Q: A proline sits amid the largely helical site on this target, a bacterial stress responsive alpha-beta barrel domain protein. What does a 94-residue minibinder need to fit around it?

The target is: MTGAGRTEEKLMLKHIVFIKFKKDATEAEIADMEKGLRALPSIIPEIKGFEFGRDVVRAERSYDFALVAAFADLDAMKRYQVHPSHVEVVGKVKKVAEGLLAVDFTY

The starting binder is: GQKSRNFRKASRAAQRVYELALKAEEIDPEELAKNLFALIKEALKLLDKKDDGLDVIRNAIVAASDYIEDYEGFPKSVRREARRIRKNYKNLNV

In silico complex, binder last:
């Protein structure tokens, strides 16, 4: 069987976000963001994987926080991003985030 | 108070966008775009420069505009209009 005979495998999507916190972000604000994020997997059915946490290395090149999420495809991630519970969490992120980086790739 | 009321209106608008996105492939693209832009217009009317509680409304507008811009079923002119709206607001993908 040549490569042309293989069934094309459906890829999933990995969504990775790094957050740099504002100097004046409070522990209460960051904890509120974490509480909001922690609730999302039980509310948004598109979420297939959802892990996050604070950086523990604290090197010069380190950001402060990361989220790693998985979706069935790009359309599922788009629906996640318009979901009202996600929109609410974005508000909490904006209170604490000085900077944000993202990478989205299929696998 | 008013913050709570505006929050509920913004959440309802975001919910309606999500419900449309769930059915996007079942809806005529022209009708889908019309409905999504109507929701964005509704959300824009809720914005008040003096209301510190408007982050959710702003975020809903950005999320809806991003959705329209990236939906391959829409003509480029429709996606360009959504990009124009989005450029007025900071985009955070979380």
């Amino acid at each position: 069987m040549t490569g042309a005979g293989r069934t094309e495998e459906k890829l999933m999507l990995k969504h990775i976000v790094f957050i740099k916190f504002k100097k004046d972000a409070t522990e209460a604000e960051i904890a509120d963001m974490e509480k909001g994020l922690r609730a999302l997997p039980s509310i948004i059915p598109e979420i297939k994987g959802f892990e996050f946490g604070r950086d523990v290395v604290r090197a010069e090149r380190s950001y402060d926080f990361a989220l790693v999420a998985a979706f069935a495809d790009l359309d599922a991630m788009k629906r996640y991003q318009v979901h009202p519970s996600h929109v609410e969490v974005v508000g909490k992120v904006k209170k604490v985030a000085e900077g944000l980086l993202a990478v989205d790739f299929t696998y | 108070g008013q913050k709570s009321r505006n929050f509920r209106k913004a959440s309802r608008a975001a919910q309606r966008v999500y419900e449309l996105a769930l059915k996007a492939e079942e809806i005529d693209p022209e009708e889908l775009a019309k409905n999504l832009f109507a929701l964005i217009k509704e959300a824009l009317k809720l914005l008040d420069k003096k209301d510190d509680g408007l982050d959710v409304i702003r975020n809903a507008i950005v999320a809806a505009s991003d959705y329209i811009e990236d939906y391959e079923g829409f003509p480029k002119s429709v996606r360009r209009e959504a990009r124009r709206i989005r450029k007025n607001y900071k985009n955070l993908n979380v």

A: We can compare each design with the parent sequence, meaning the best binder so far. All structures and outcomes here are computed, not measured, and real binding may differ.

Q: With Asn59→Trp, does the binder become less sticky toward the target?

A: Yes, it is predicted to be far less sticky. Asn59, in the binder's third helix, rests against target Val90 and Lys94 and hydrogen-bonds to the lysine. With tryptophan, no reliable complex emerges, perhaps because the ring is too large for the space.

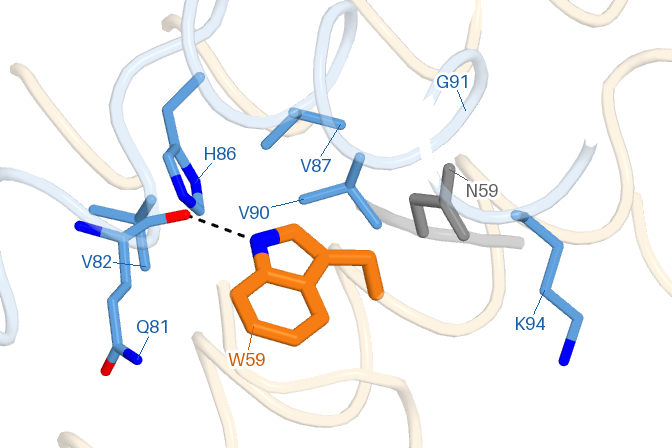
Asn59→Trp, with the old side chain gray, the new one orange and target residues, including Val90 and Lys94, blue. Each close-up shows one of several predicted models, with close polar atoms joined by dashes; the description keeps to bonds found in a majority of the models.

Q: Does Tyr18→Asp with Leu92→Met weaken or strengthen binding?

A: It greatly weakens predicted binding. Tyr18, in the binder's first helix, hydrogen-bonds to target Glu46 and lies against Arg79, Val82 and His83. Leu92, in its tail loop, touches target Lys94 and Leu100. The design has no dependable placement, and either swap could be responsible.

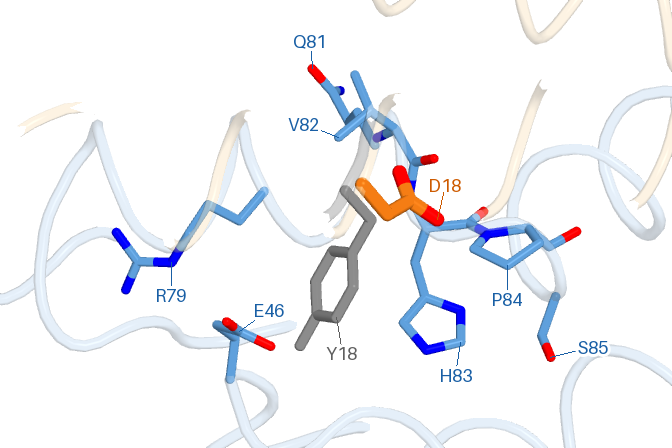
Tyr18→Asp overlaid on the parent's pose, near target Glu46, Arg79, Val82 and His83.

Q: Does Leu92→Tyr leave affinity intact?

A: Predicted affinity actually rises sharply, making this the parent sequence. Tyrosine keeps leucine's contacts with target Lys94 and Leu100 and adds Ala97, suggesting that the ring covers this patch better. Target Lys94 also trades binder Asn59 for a salt bridge with Asp55, though the binder's like-charged Arg58 is now close. Binder Asn93 meets target His86.

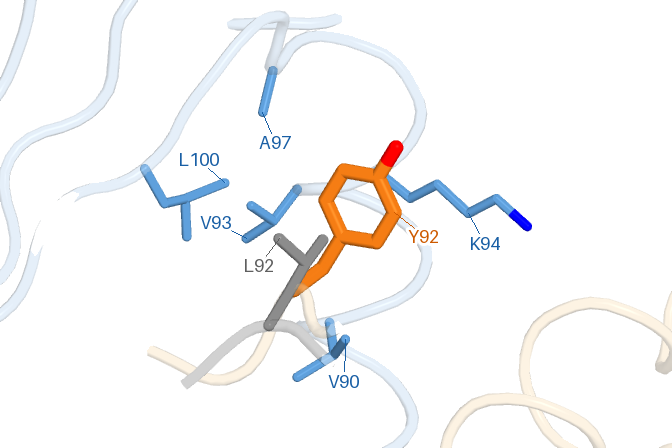
Leu92→Tyr beside target Lys94, Ala97 and Leu100.

Q: Tell me whether Val94→Thr raises, lowers or preserves binding.

A: It lowers predicted binding steeply. Val94, the binder's last residue, nestles against target Leu67, His86 and Val93, while its backbone hydrogen-bonds to His15, Tyr80 and His86. Threonine holds no lasting contact, and binder Asn93 loses target His86. The two side chains are similar in size, so the hydroxyl probably suits this greasy spot poorly.

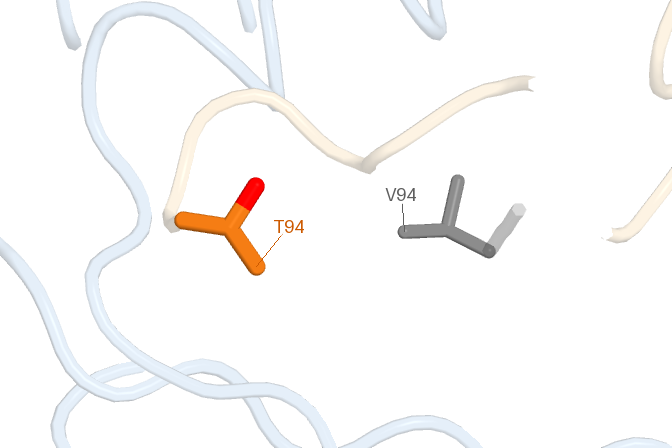
Val94→Thr, with the parent overlaid on the new pose and no target residue near enough to draw.

Q: Would skipping Ala14→Phe with Tyr67→Gln mean missing a better binder?

A: No, predicted binding declines severely. In the parent sequence, Ala14 sits against target Pro84, and Tyr67 against target Lys78 and Val82. The design finds no convincing pose. Crowding at the proline, loss of the tyrosine ring, or both could explain that.

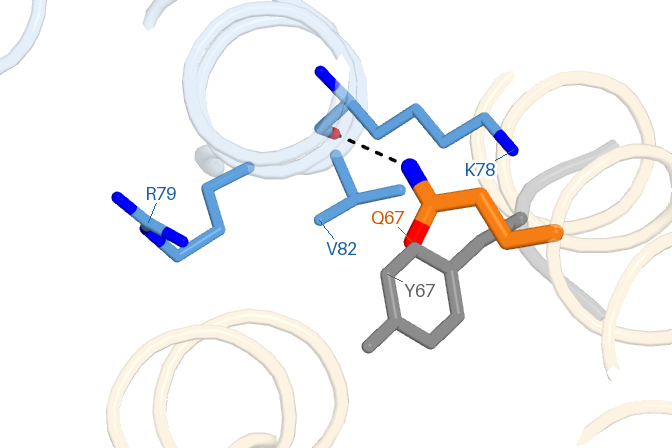
Tyr67→Gln near target Lys78, Arg79 and Val82.

Q: Tell me plainly whether Ala63→Glu helps or harms binding.

A: It harms predicted binding badly. Ala63, in the binder's third helix, touches target Val82, and with glutamate the binder's placement becomes uncertain. A longer, charged side chain is probably hard to bury against valine.

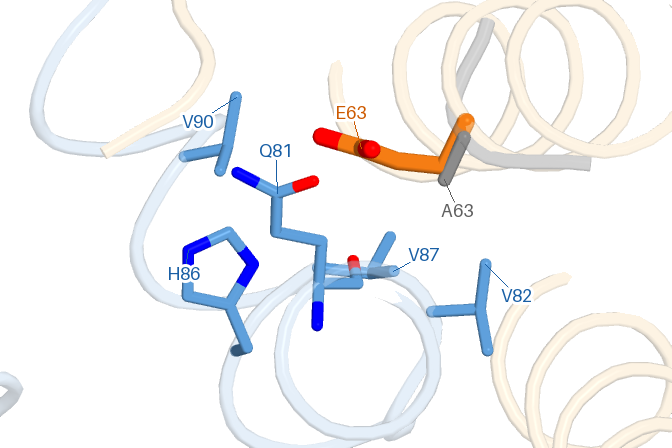
Ala63→Glu near target Gln81, Val82 and His86.

Q: Does Asp55→Leu make the binder less sticky?

A: Yes, much less in the prediction. Binder Asp55 forms a salt bridge with target Lys94. Leucine touches that lysine and nearby Gly91, but this packing apparently cannot replace the charge pairing.

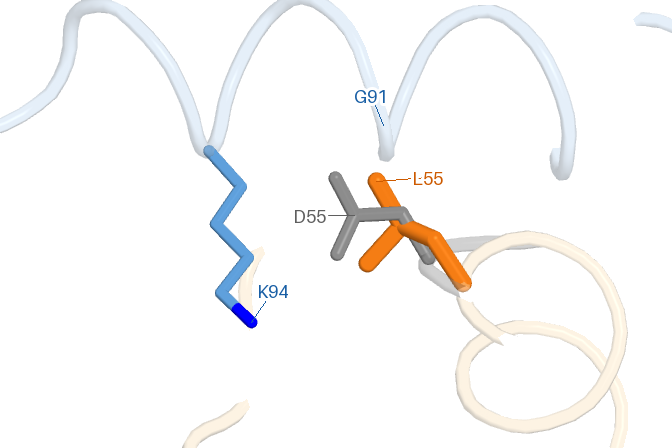
Asp55→Leu beside target Gly91 and Lys94.

Q: Do Tyr92→Pro and Asn93→Asp together weaken or strengthen binding?

A: They weaken modelled binding. Binder Tyr92 covers target Lys94, Ala97 and Leu100, and Asn93 touches target Gln81 and His86. Neither replacement keeps a stable contact. The binder's Asp55 salt bridge also goes, although Asn59 regains its hydrogen bond to target Lys94. Either swap might dislodge the tail.

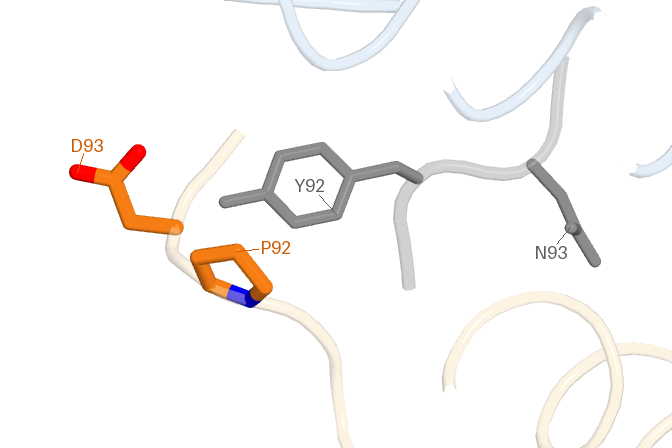
Tyr92→Pro and Asn93→Asp, with the parent overlaid on the new pose and no target residue within drawing range.

Q: Is affinity intact after Lys3→Leu and Asp70→Lys?

A: Yes, expected affinity is about the same, and the parent sequence stays. The binder loses the salt bridges from Lys3 to target Glu88 and from Asp70 to target Lys78, though its new Lys70 still touches Lys78. Those bridges seem dispensable, unless the swaps offset each other.

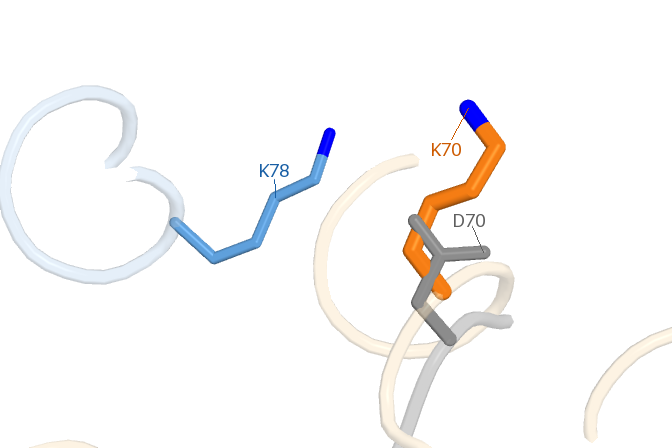
Asp70→Lys beside target Lys78.

Q: Does Lys3→Arg with Tyr67→Leu raise, lower or preserve binding?

A: It lowers predicted binding greatly, leaving no trustworthy pose. Arginine retains the charge that binder Lys3 offers target Glu88, so suspicion falls on removing the binder's ring from target Lys78 and Val82. The paired swaps cannot prove that.

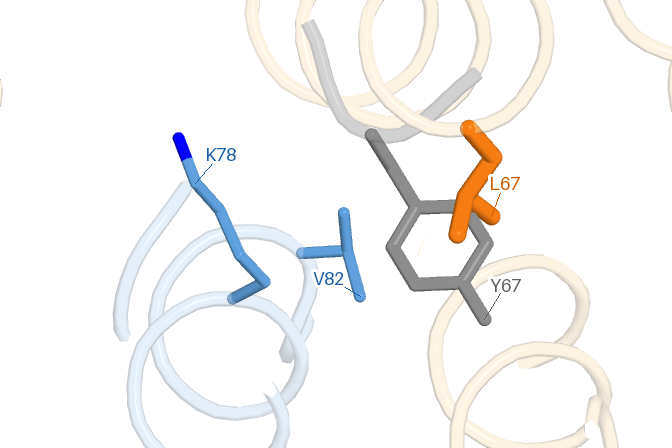
Tyr67→Leu overlaid on the parent's pose, beside target Lys78 and Val82.

Q: If I leave Tyr67→Glu off the panel, do I miss a better binder?

A: No, computed binding is far poorer. This swap alone replaces the binder's ring against target Lys78 and Val82, and no credible complex results. Glutamate could in principle pair with lysine, so the position appears to need broad packing more than an opposite charge.

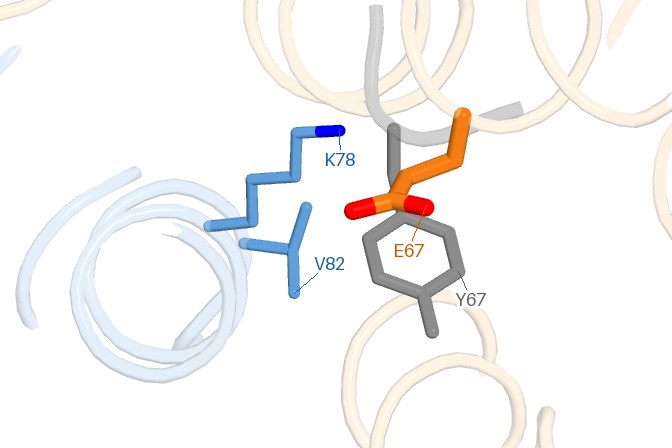
Tyr67→Glu beside target Lys78 and Val82.

Q: Does Asn59→Ala help or harm?

A: It helps predicted binding and joins the parent sequence. Asparagine touches target Val90, whereas alanine meets both Val87 and Val90. Binder Tyr18, Asp55 and Tyr92 also gain contacts with target Pro84, Gly91 and Val93, respectively. A small nonpolar group probably lets the helix settle where tryptophan would not fit.

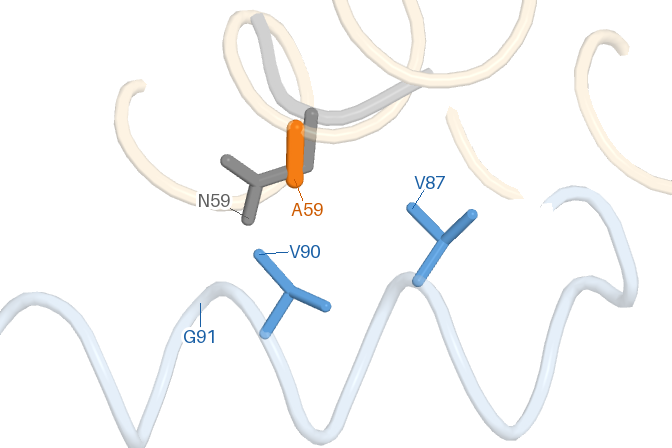
Asn59→Ala beside target Val87, Val90 and Gly91.

Q: With Tyr92→Ile and Val94→His, is the binder less sticky?

A: Yes, it is modelled as far less sticky, with no reliable placement. The binder gives up its ring against target Val93, Lys94, Ala97 and Leu100, and puts a larger, more polar residue where valine meets target Leu67, His86 and Val93. Either change could unseat it.

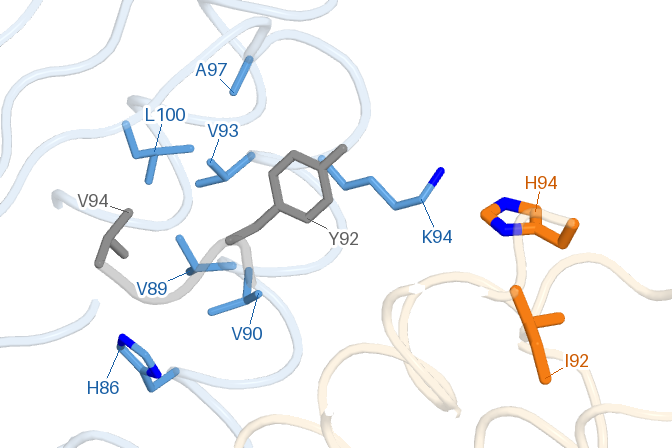
Tyr92→Ile and Val94→His overlaid on the parent's pose, near target His86, Val93, Lys94 and Leu100.

Q: Does Phe7→Tyr with Ser11→Arg weaken or strengthen binding?

A: It strengthens predicted binding, and both swaps enter the parent sequence. In the binder's first helix, Tyr7 keeps phenylalanine's packing against target Glu88 and adds a hydrogen bond to it. Where serine only grazes target Pro84, binder Arg11 lies along Pro84 and Glu88, hydrogen-bonds to target Ser85 and forms a salt bridge with Glu88. Both swaps plausibly contribute.

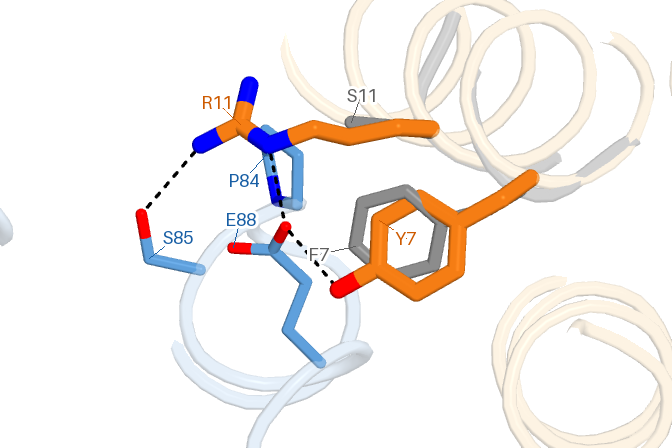
Phe7→Tyr and Ser11→Arg beside target Pro84, Ser85 and Glu88.

Q: Does Glu25→Phe leave affinity intact?

A: No, predicted affinity drops. Binder Glu25 sits near the like-charged target Asp75, and phenylalanine finds no steady partner. In the tail, contact with target His86 shifts from the side of binder Val94 to Asn93. Removing a repulsion ought to help, so the contacts don't clearly explain this result.

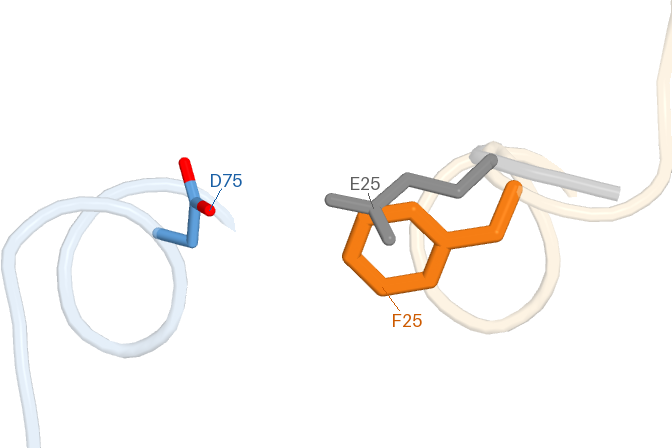
Glu25→Phe near target Asp75.

Q: Say whether Ala64→Met raises, lowers or preserves binding.

A: It roughly preserves computed binding and is not carried forward. Both side chains only brush target Val82. Binder Lys3 gains a salt bridge to target Glu88, while binder Ala14, Tyr18 and Tyr67 lose touch with target Val87, Pro84 and Val82, respectively.

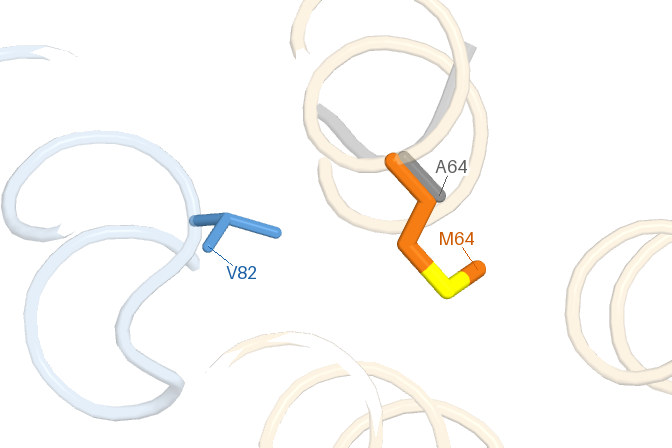
Ala64→Met near target Val82.

Q: Would dropping Tyr7→Phe with Ala64→Ser cost me a better binder?

A: No, binding is expected to decline. Binder Phe7 still rests on target Glu88 but cannot hydrogen-bond to it, and Ser64, like alanine, hardly reaches target Val82. Binder Val94 also loses its backbone bond to target His86. The missing tyrosine hydroxyl is a plausible cause, though serine may share the blame.

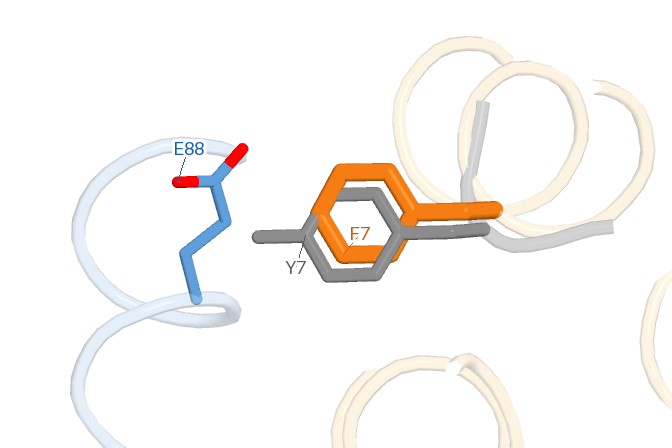
Tyr7→Phe beside target Glu88.

Q: Plainly, do Asn93→Pro and Val94→Ile help or harm?

A: Neither, really: predicted binding is about level, so the parent sequence stays. Binder position 93 exchanges target Gln81 for Leu100. Isoleucine keeps valine's packing against target His86 and Val93 and adds Leu37, retaining backbone bonds to His15 and Tyr80 but not His86. A slightly larger hydrophobic end seems tolerated.

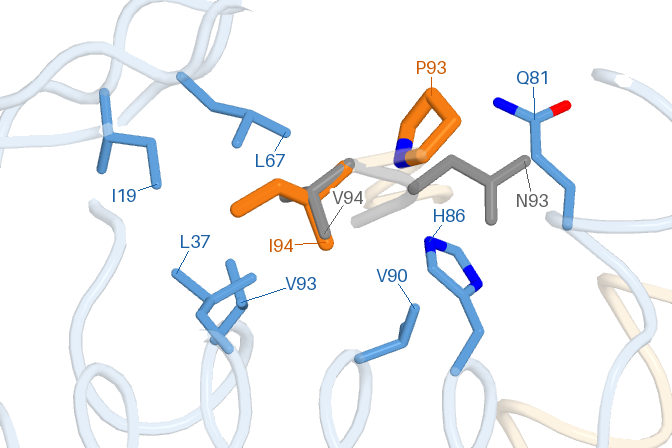
Asn93→Pro and Val94→Ile near target Leu37, Gln81, His86 and Val93.

Q: Which design comes out best overall?

A: The one combining Phe7→Tyr, Ser11→Arg, Asn59→Ala and Leu92→Tyr. It is predicted to bind far better than the start, with a confidently modelled interface.

Its sequence is: GQKSRNYRKARRAAQRVYELALKAEEIDPEELAKNLFALIKEALKLLDKKDDGLDVIRAAIVAASDYIEDYEGFPKSVRREARRIRKNYKNYNV

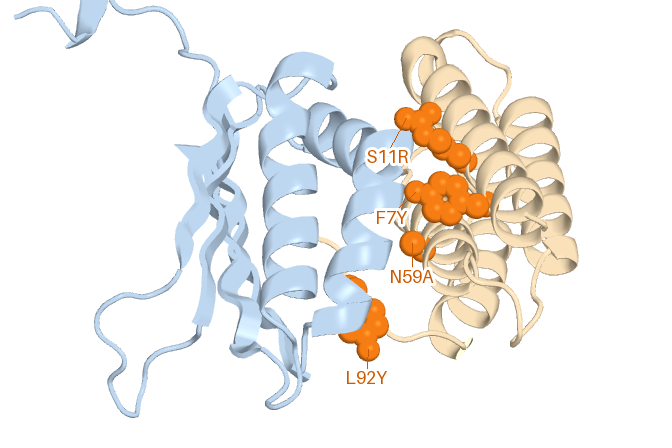
The whole final complex, with the target pale blue, the binder pale orange and side chains that differ from the start as orange spheres.

Q: So what does this target want from a binder?

A: Along the binder's first helix, the predictions favor Tyr7 and Arg11 together, offering hydrogen bonds and positive charge to target Glu88. Binder Ala14 and Tyr18 hold the surface around target Pro84, though neither is tested alone. The third helix does best with acidic Asp55 facing target Lys94, small nonpolar residues at 59 and 63 against the target's valines, and aromatic Tyr67 across target Lys78 and Val82. In the binder's tail, they favor tyrosine at 92 and a branched hydrophobic residue at 94, its backbone bonded to target His15 and Tyr80.

The predictions argue against bulk at binder position 59, glutamate at 63, polar side chains at 94, and giving up the ring at 67 or 92. They also disfavor trading the binder's acids at 25 and 55 for greasy residues.